A proline sits in a helix on the surface of our target, an ACB domain-containing protein from leotiomyceta fungi. Its small nonpolar ring shares the binding site with leucines, aromatic rings and charges of both signs.

Target: MPAPQSAQFKKAVEDSRKLKQKPSDTELLDLYALFKQGTQDPPIEQTQAPGMFELKASHSVPEKAKRNAWQKIVDQGVSPQDAQTRYIKLVDELKKKYGYQG

Starting binder, a nanobody: EVQLVESGGGVVQPGGSLRLSCAASGFNFYFYVMYWYRQAAGIERELIASILIEPLSDYVDSVKGRFTISRDNSENTMYLQMNSLRAEDTGLYYCAAGDLADSAPSEDIDYWGQGTLVTVSS

Every complex here is a computed model, and every outcome is a prediction rather than a measurement. Residues are numbered sequentially along each chain, without an antibody numbering scheme. Each design makes one mutation in the binder and is compared with the working design, the best so far.

Should leucine 52 to tyrosine be adopted, the target is predicted to be held far more weakly. In the binder's CDR2 loop, Leu52 rests against that proline, target Pro62. With tyrosine, no reliable arrangement of the complex emerges, which suggests that the larger ring does not fit.

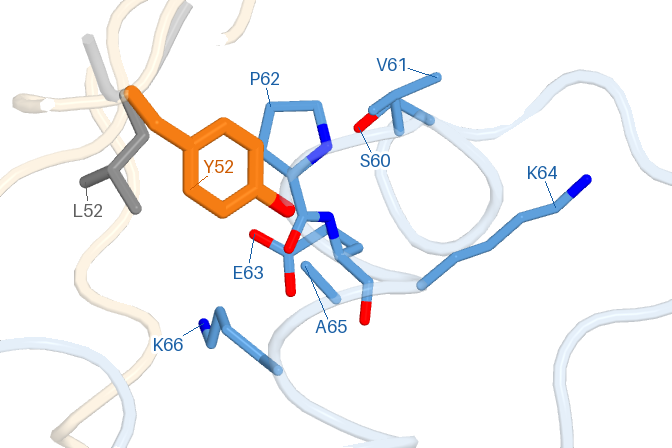
Leucine 52 to tyrosine, overlaid on the earlier pose near target Pro62 and Ala65, with the old side chain gray, the new one orange and target residues blue. Here and below, any dashes link polar atoms that lie close in one sampled model; the text counts only contacts that most of the models share.

The serine 50 to lysine design, modelled with the target, is seemingly a far weaker binder. Ser50 of CDR2 also touches target Pro62, and with lysine the binder's placement becomes uncertain. A long, charged chain is probably hard to accommodate here.

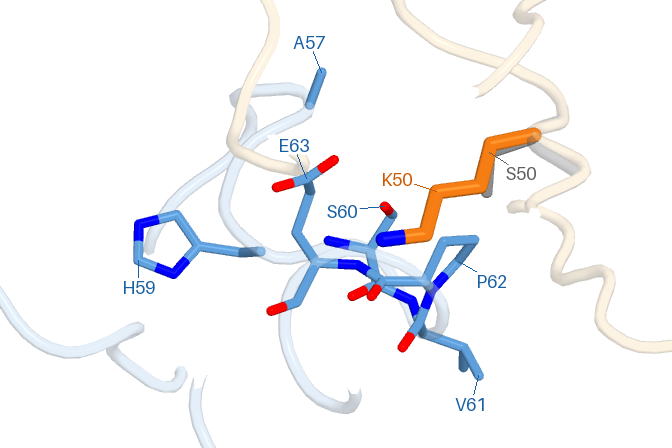
Serine 50 to lysine, overlaid on the earlier pose near target Ser60, Pro62 and Glu63.

Valine 33 to tyrosine, applied to CDR1, yields a much looser binder in the prediction. Val33 is another partner of target Pro62, while the tyrosine design finds no convincing fit. The binder surface around the proline appears to have little room for bulky side chains.

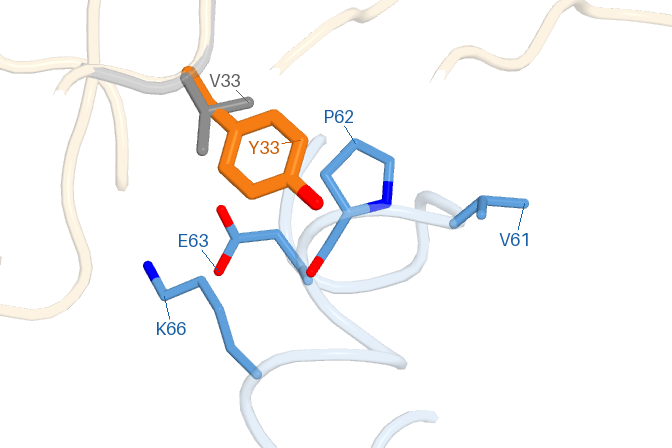
Valine 33 to tyrosine, overlaid on the earlier pose near target Pro62, Glu63 and Lys66.

Next comes serine 50 to glycine, and the result is a looser predicted binder than the working design. Glycine removes the side chain that meets target Pro62, and the complex is no longer well defined. Lost contact or a more flexible backbone could be responsible.

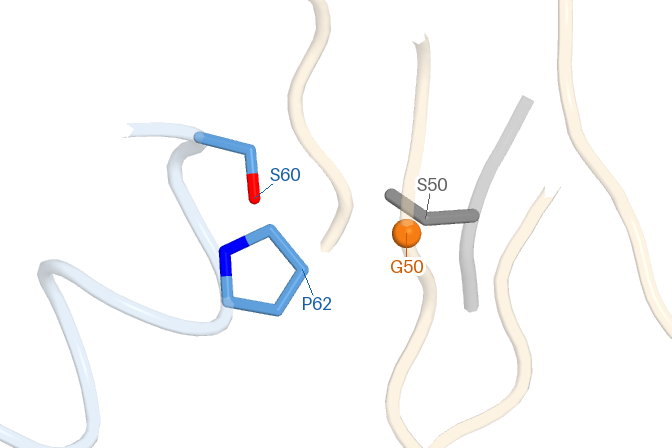
Serine 50 to glycine, beside target Ser60 and Pro62.

When leucine 100 to alanine is introduced, predicted binding declines sharply. Leu100 of CDR3 lies against target Leu28 and Lys66, and its backbone hydrogen bonds to that lysine. Alanine could offer the same backbone bond, yet gives no dependable pose, so leucine's nonpolar reach likely matters.

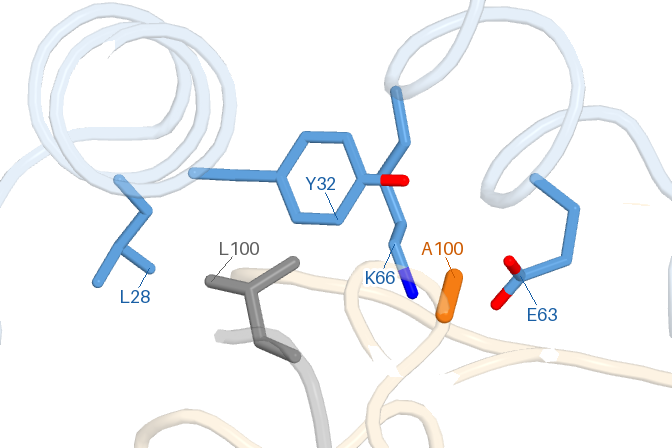
Leucine 100 to alanine, overlaid on the earlier pose near target Leu28, Tyr32 and Lys66.

In the aspartate 58 to phenylalanine design, computed recognition of the target is far poorer. Asp58 of CDR2 touches target Val61 and hydrogen bonds to its backbone. Phenylalanine's side chain is larger and cannot make that bond, which may be why the model cannot place the binder with confidence.

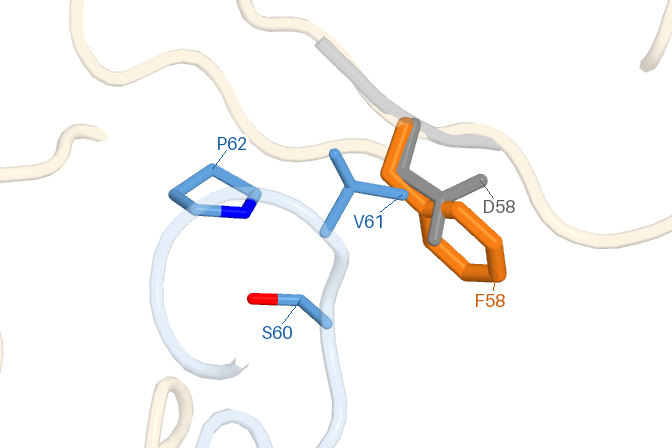
Aspartate 58 to phenylalanine, overlaid on the earlier pose near target Ser60, Val61 and Pro62.

With aspartate 99 to glutamate, the expected hold on the target is much weaker. Asp99 of CDR3 forms a salt bridge with target Arg17. Glutamate keeps the charge but leaves the pose in doubt, suggesting that one extra methylene is enough to upset the geometry.

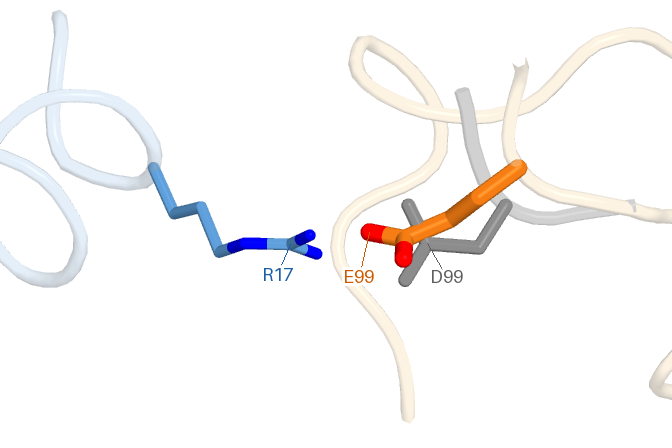
Aspartate 99 to glutamate, overlaid on the earlier pose near target Arg17.

The serine 103 to lysine design, modelled in the complex, seems about the same as a binder. Ser103 of CDR3 only grazes target Asp41, and lysine finds no lasting partner. Little appears gained or lost, and the starting sequence remains the working design.

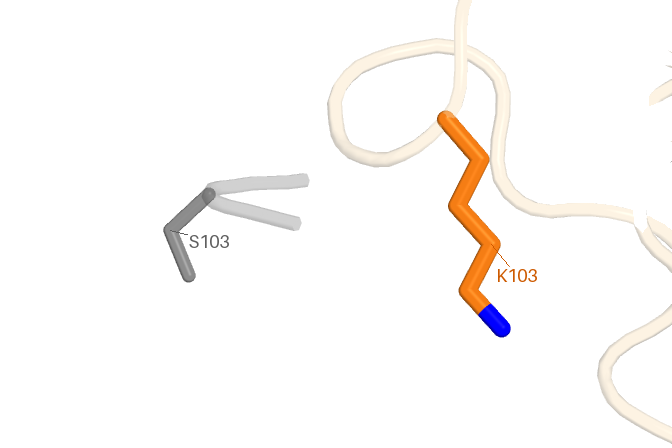
Serine 103 to lysine, with the old binder overlaid on the new pose and no target residue near enough to draw.

Tyrosine 30 to asparagine yields a far looser predicted binder. Tyr30 of CDR1 hydrogen bonds to the backbone of target Ser16 and Leu19 while leaning on Lys22, Pro23 and Leu28. Asparagine gives no trustworthy complex. It can form hydrogen bonds too, but presumably lacks the reach and broad face of the ring.

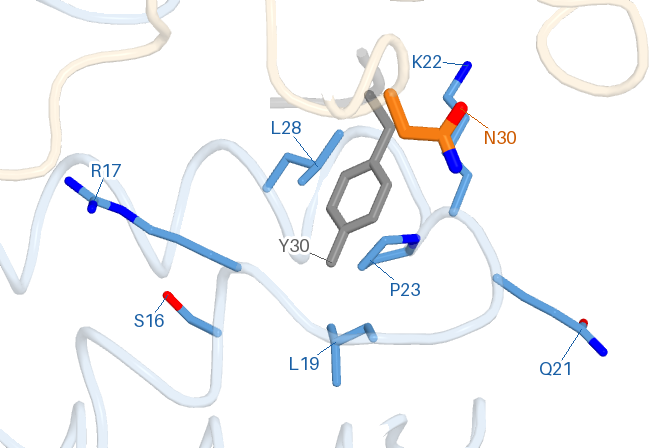
Tyrosine 30 to asparagine, among target Ser16, Leu19, Lys22, Pro23 and Leu28.

The mutation under test is now leucine 100 to threonine, and the computed binder is much looser than the working design. Leucine's contacts with target Leu28 and Lys66 give way to an uncertain pose. Like alanine, threonine is probably too short to fill this space.

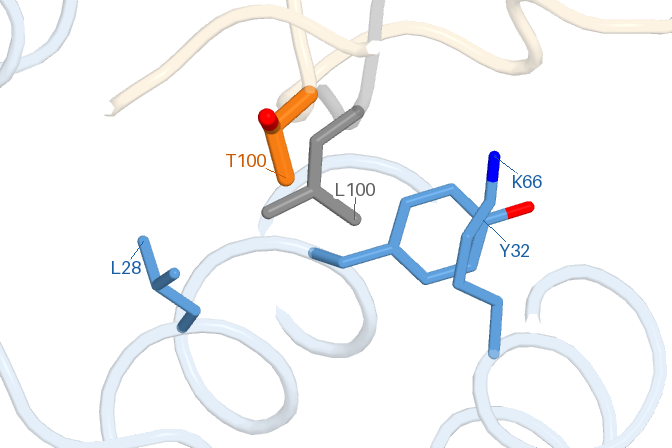
Leucine 100 to threonine, beside target Leu28, Tyr32 and Lys66.

When aspartate 58 to valine is introduced, modelled binding declines steeply, with no clear docking arrangement. Valine is compact, so bulk alone is an unlikely explanation at this position. Both it and phenylalanine lack a side chain that can hydrogen bond to the backbone of target Val61, which points to that bond as important.

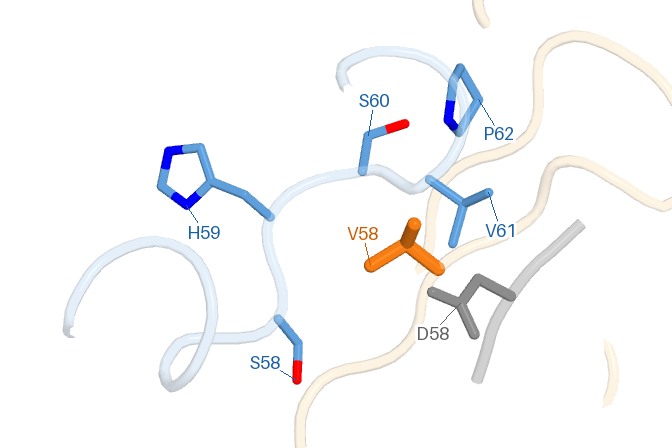
Aspartate 58 to valine, beside target Ser60, Val61 and Pro62.

In the isoleucine 53 to serine design, predicted recognition is far better. Ile53 of CDR2 presses a nonpolar side chain against two charged target residues, Lys22 and Asp25. Serine instead hydrogen bonds to Asp25, and nearby, binder Ser50 gains a hydrogen bond to target Ser60. A small hydroxyl group plausibly suits this polar patch, giving the carboxylate a partner where isoleucine offers only hydrocarbon. This becomes the working design.

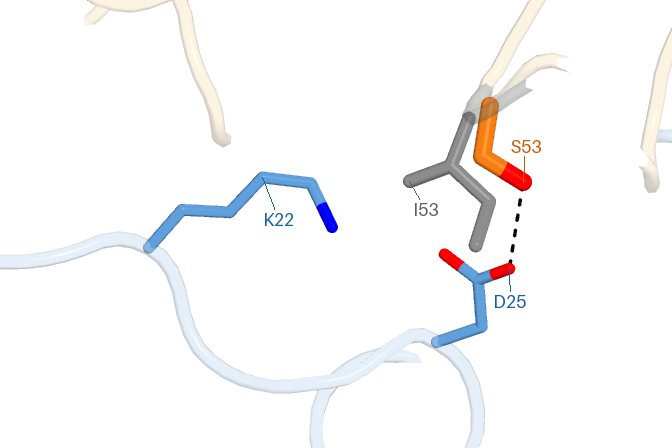
Isoleucine 53 to serine, beside target Lys22 and Asp25.

Should asparagine 28 to leucine be adopted, the target is expected to be held more weakly. Asn28 of CDR1 touches target Arg17 and hydrogen bonds to its backbone, whereas leucine keeps only the touch. Binder Tyr30 also loses its bonds to the backbone of target Ser16 and Leu19, and binder Leu56 shifts from target Ala65 to Val61. The cost may come largely from unsettling Tyr30.

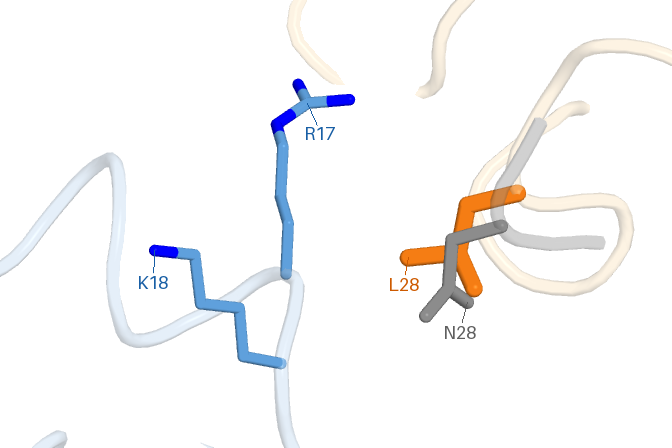
Asparagine 28 to leucine, beside target Arg17 and Lys18.

The phenylalanine 31 to glutamine design, once modelled, looks like a much weaker binder. Phe31 of CDR1 nestles against target Arg17, Leu28 and Leu31, and glutamine leaves the binding mode unresolved. A flexible, polar amide is likely a poor substitute for an aromatic ring beside those leucines.

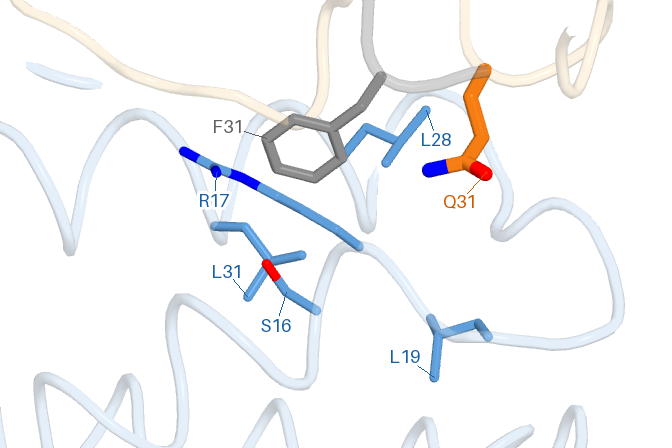
Phenylalanine 31 to glutamine, among target Arg17, Leu28 and Leu31.

Asparagine 28 to proline yields a tighter binder in the prediction. Like leucine, proline keeps contact with target Arg17 and gives up the hydrogen bond. This time, however, binder Tyr30 keeps its bonds, adds one to the backbone of target Lys18, and gains contact with Arg17 and Leu19. Proline's restricted backbone may hold CDR1 in a helpful shape. Elsewhere, binder Tyr35 loses its bond to target Glu63 and binder Ser50 its contact with target Pro62. The proline is carried forward alongside Ser53.

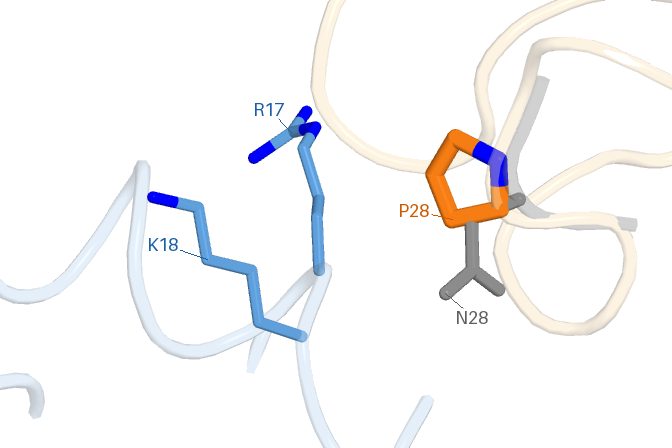
Asparagine 28 to proline, beside target Arg17 and Lys18.

We turn to leucine 56 to arginine, which gives a far looser predicted binder than the working design. Leu56 of CDR2 sits against target Asp25 and Ala65. Arginine might seem a natural partner for the aspartate, but no credible pose results. Its length and charge may be ill suited to the space leucine fills.

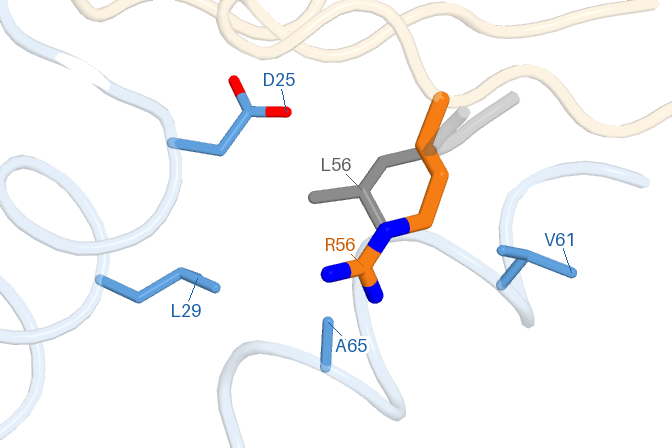
Leucine 56 to arginine, overlaid on the earlier pose near target Asp25, Leu29, Val61 and Ala65.

When serine 106 to glutamate is introduced, computed binding holds steady. Ser106 of CDR3 has no consistent partner, while glutamate reaches target Lys56 and Ala57 and hydrogen bonds to the side chain and backbone of Ser58. The contacts do not explain why this brings no gain, and serine stays.

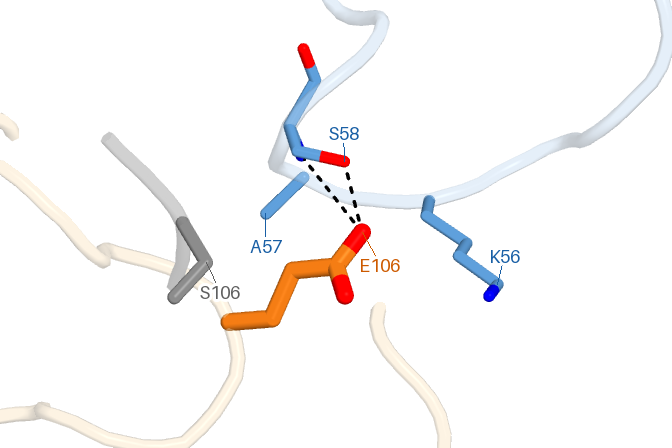
Serine 106 to glutamate, with the old binder overlaid on the new pose near target Lys56, Ala57 and Ser58.

In the valine 33 to glutamate design, predicted recognition is essentially unchanged. By now Val33 only brushes target Pro62. Glutamate forms a salt bridge with target Lys66, but approaches the like charge of Glu63, and binder Leu100 loses its backbone bond to Lys66. These effects may cancel, and the working design keeps valine.

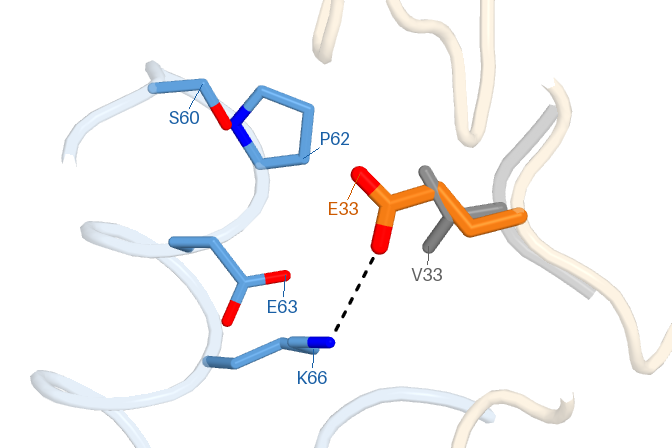
Valine 33 to glutamate, beside target Pro62, Glu63 and Lys66.

Should serine 103 to aspartate be adopted, the target is predicted to be held more tightly. In the working design, Ser103 now hydrogen bonds to target Lys66. Aspartate forms salt bridges with target Lys36 and Lys66, and both touches and hydrogen bonds to Tyr32. The backbone of binder Asp102 also gains a bond to Lys66. These gains apparently outweigh repulsion from nearby target Glu63, and the lysine tried earlier has the opposite charge to the one these salt bridges need. The mutation is kept.

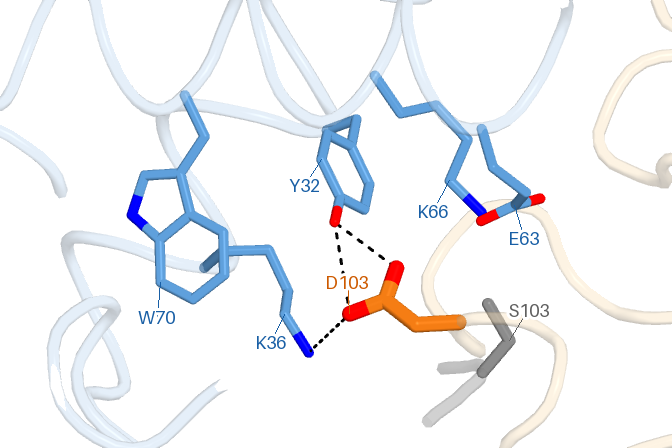
Serine 103 to aspartate, with the old binder overlaid on the new pose near target Tyr32, Lys36, Glu63 and Lys66.

The best design overall combines isoleucine 53 to serine, asparagine 28 to proline and serine 103 to aspartate. It is predicted to bind far better than the start, and its interface is modelled with confidence.

Final binder: EVQLVESGGGVVQPGGSLRLSCAASGFPFYFYVMYWYRQAAGIERELIASILSEPLSDYVDSVKGRFTISRDNSENTMYLQMNSLRAEDTGLYYCAAGDLADDAPSEDIDYWGQGTLVTVSS

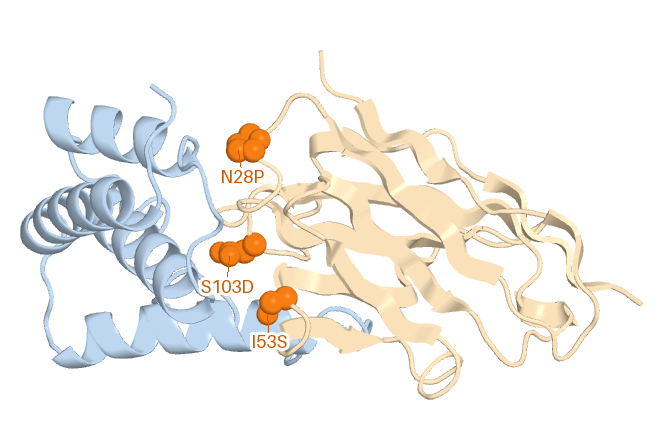
The whole final complex, with the target pale blue, the binder pale orange and the mutated side chains Pro28, Ser53 and Asp103 as orange spheres.

What does this target want from a binder? The predictions favor large aromatic and nonpolar side chains around target Leu28: binder Tyr30, which also bonds to the target's backbone, Phe31 and Leu100. Proline at binder position 28 seems to support that arrangement, and leucine suits position 56.

Around this core, they favor short polar side chains with well-placed partners. Binder Ser53 meets target Asp25, Asp58 meets the backbone of target Val61, Asp99 pairs with target Arg17, and Asp103 bridges target Lys36 and Lys66.

The models argue against crowding target Pro62 with tyrosine at binder position 33 or 52 or lysine at 50, and against glycine at 50, leucine at 28 or arginine at 56. They also disfavor shrinking the core side chains, making Asp58 nonpolar and lengthening Asp99. Extra contacts alone, as at binder position 106, need not improve predicted binding.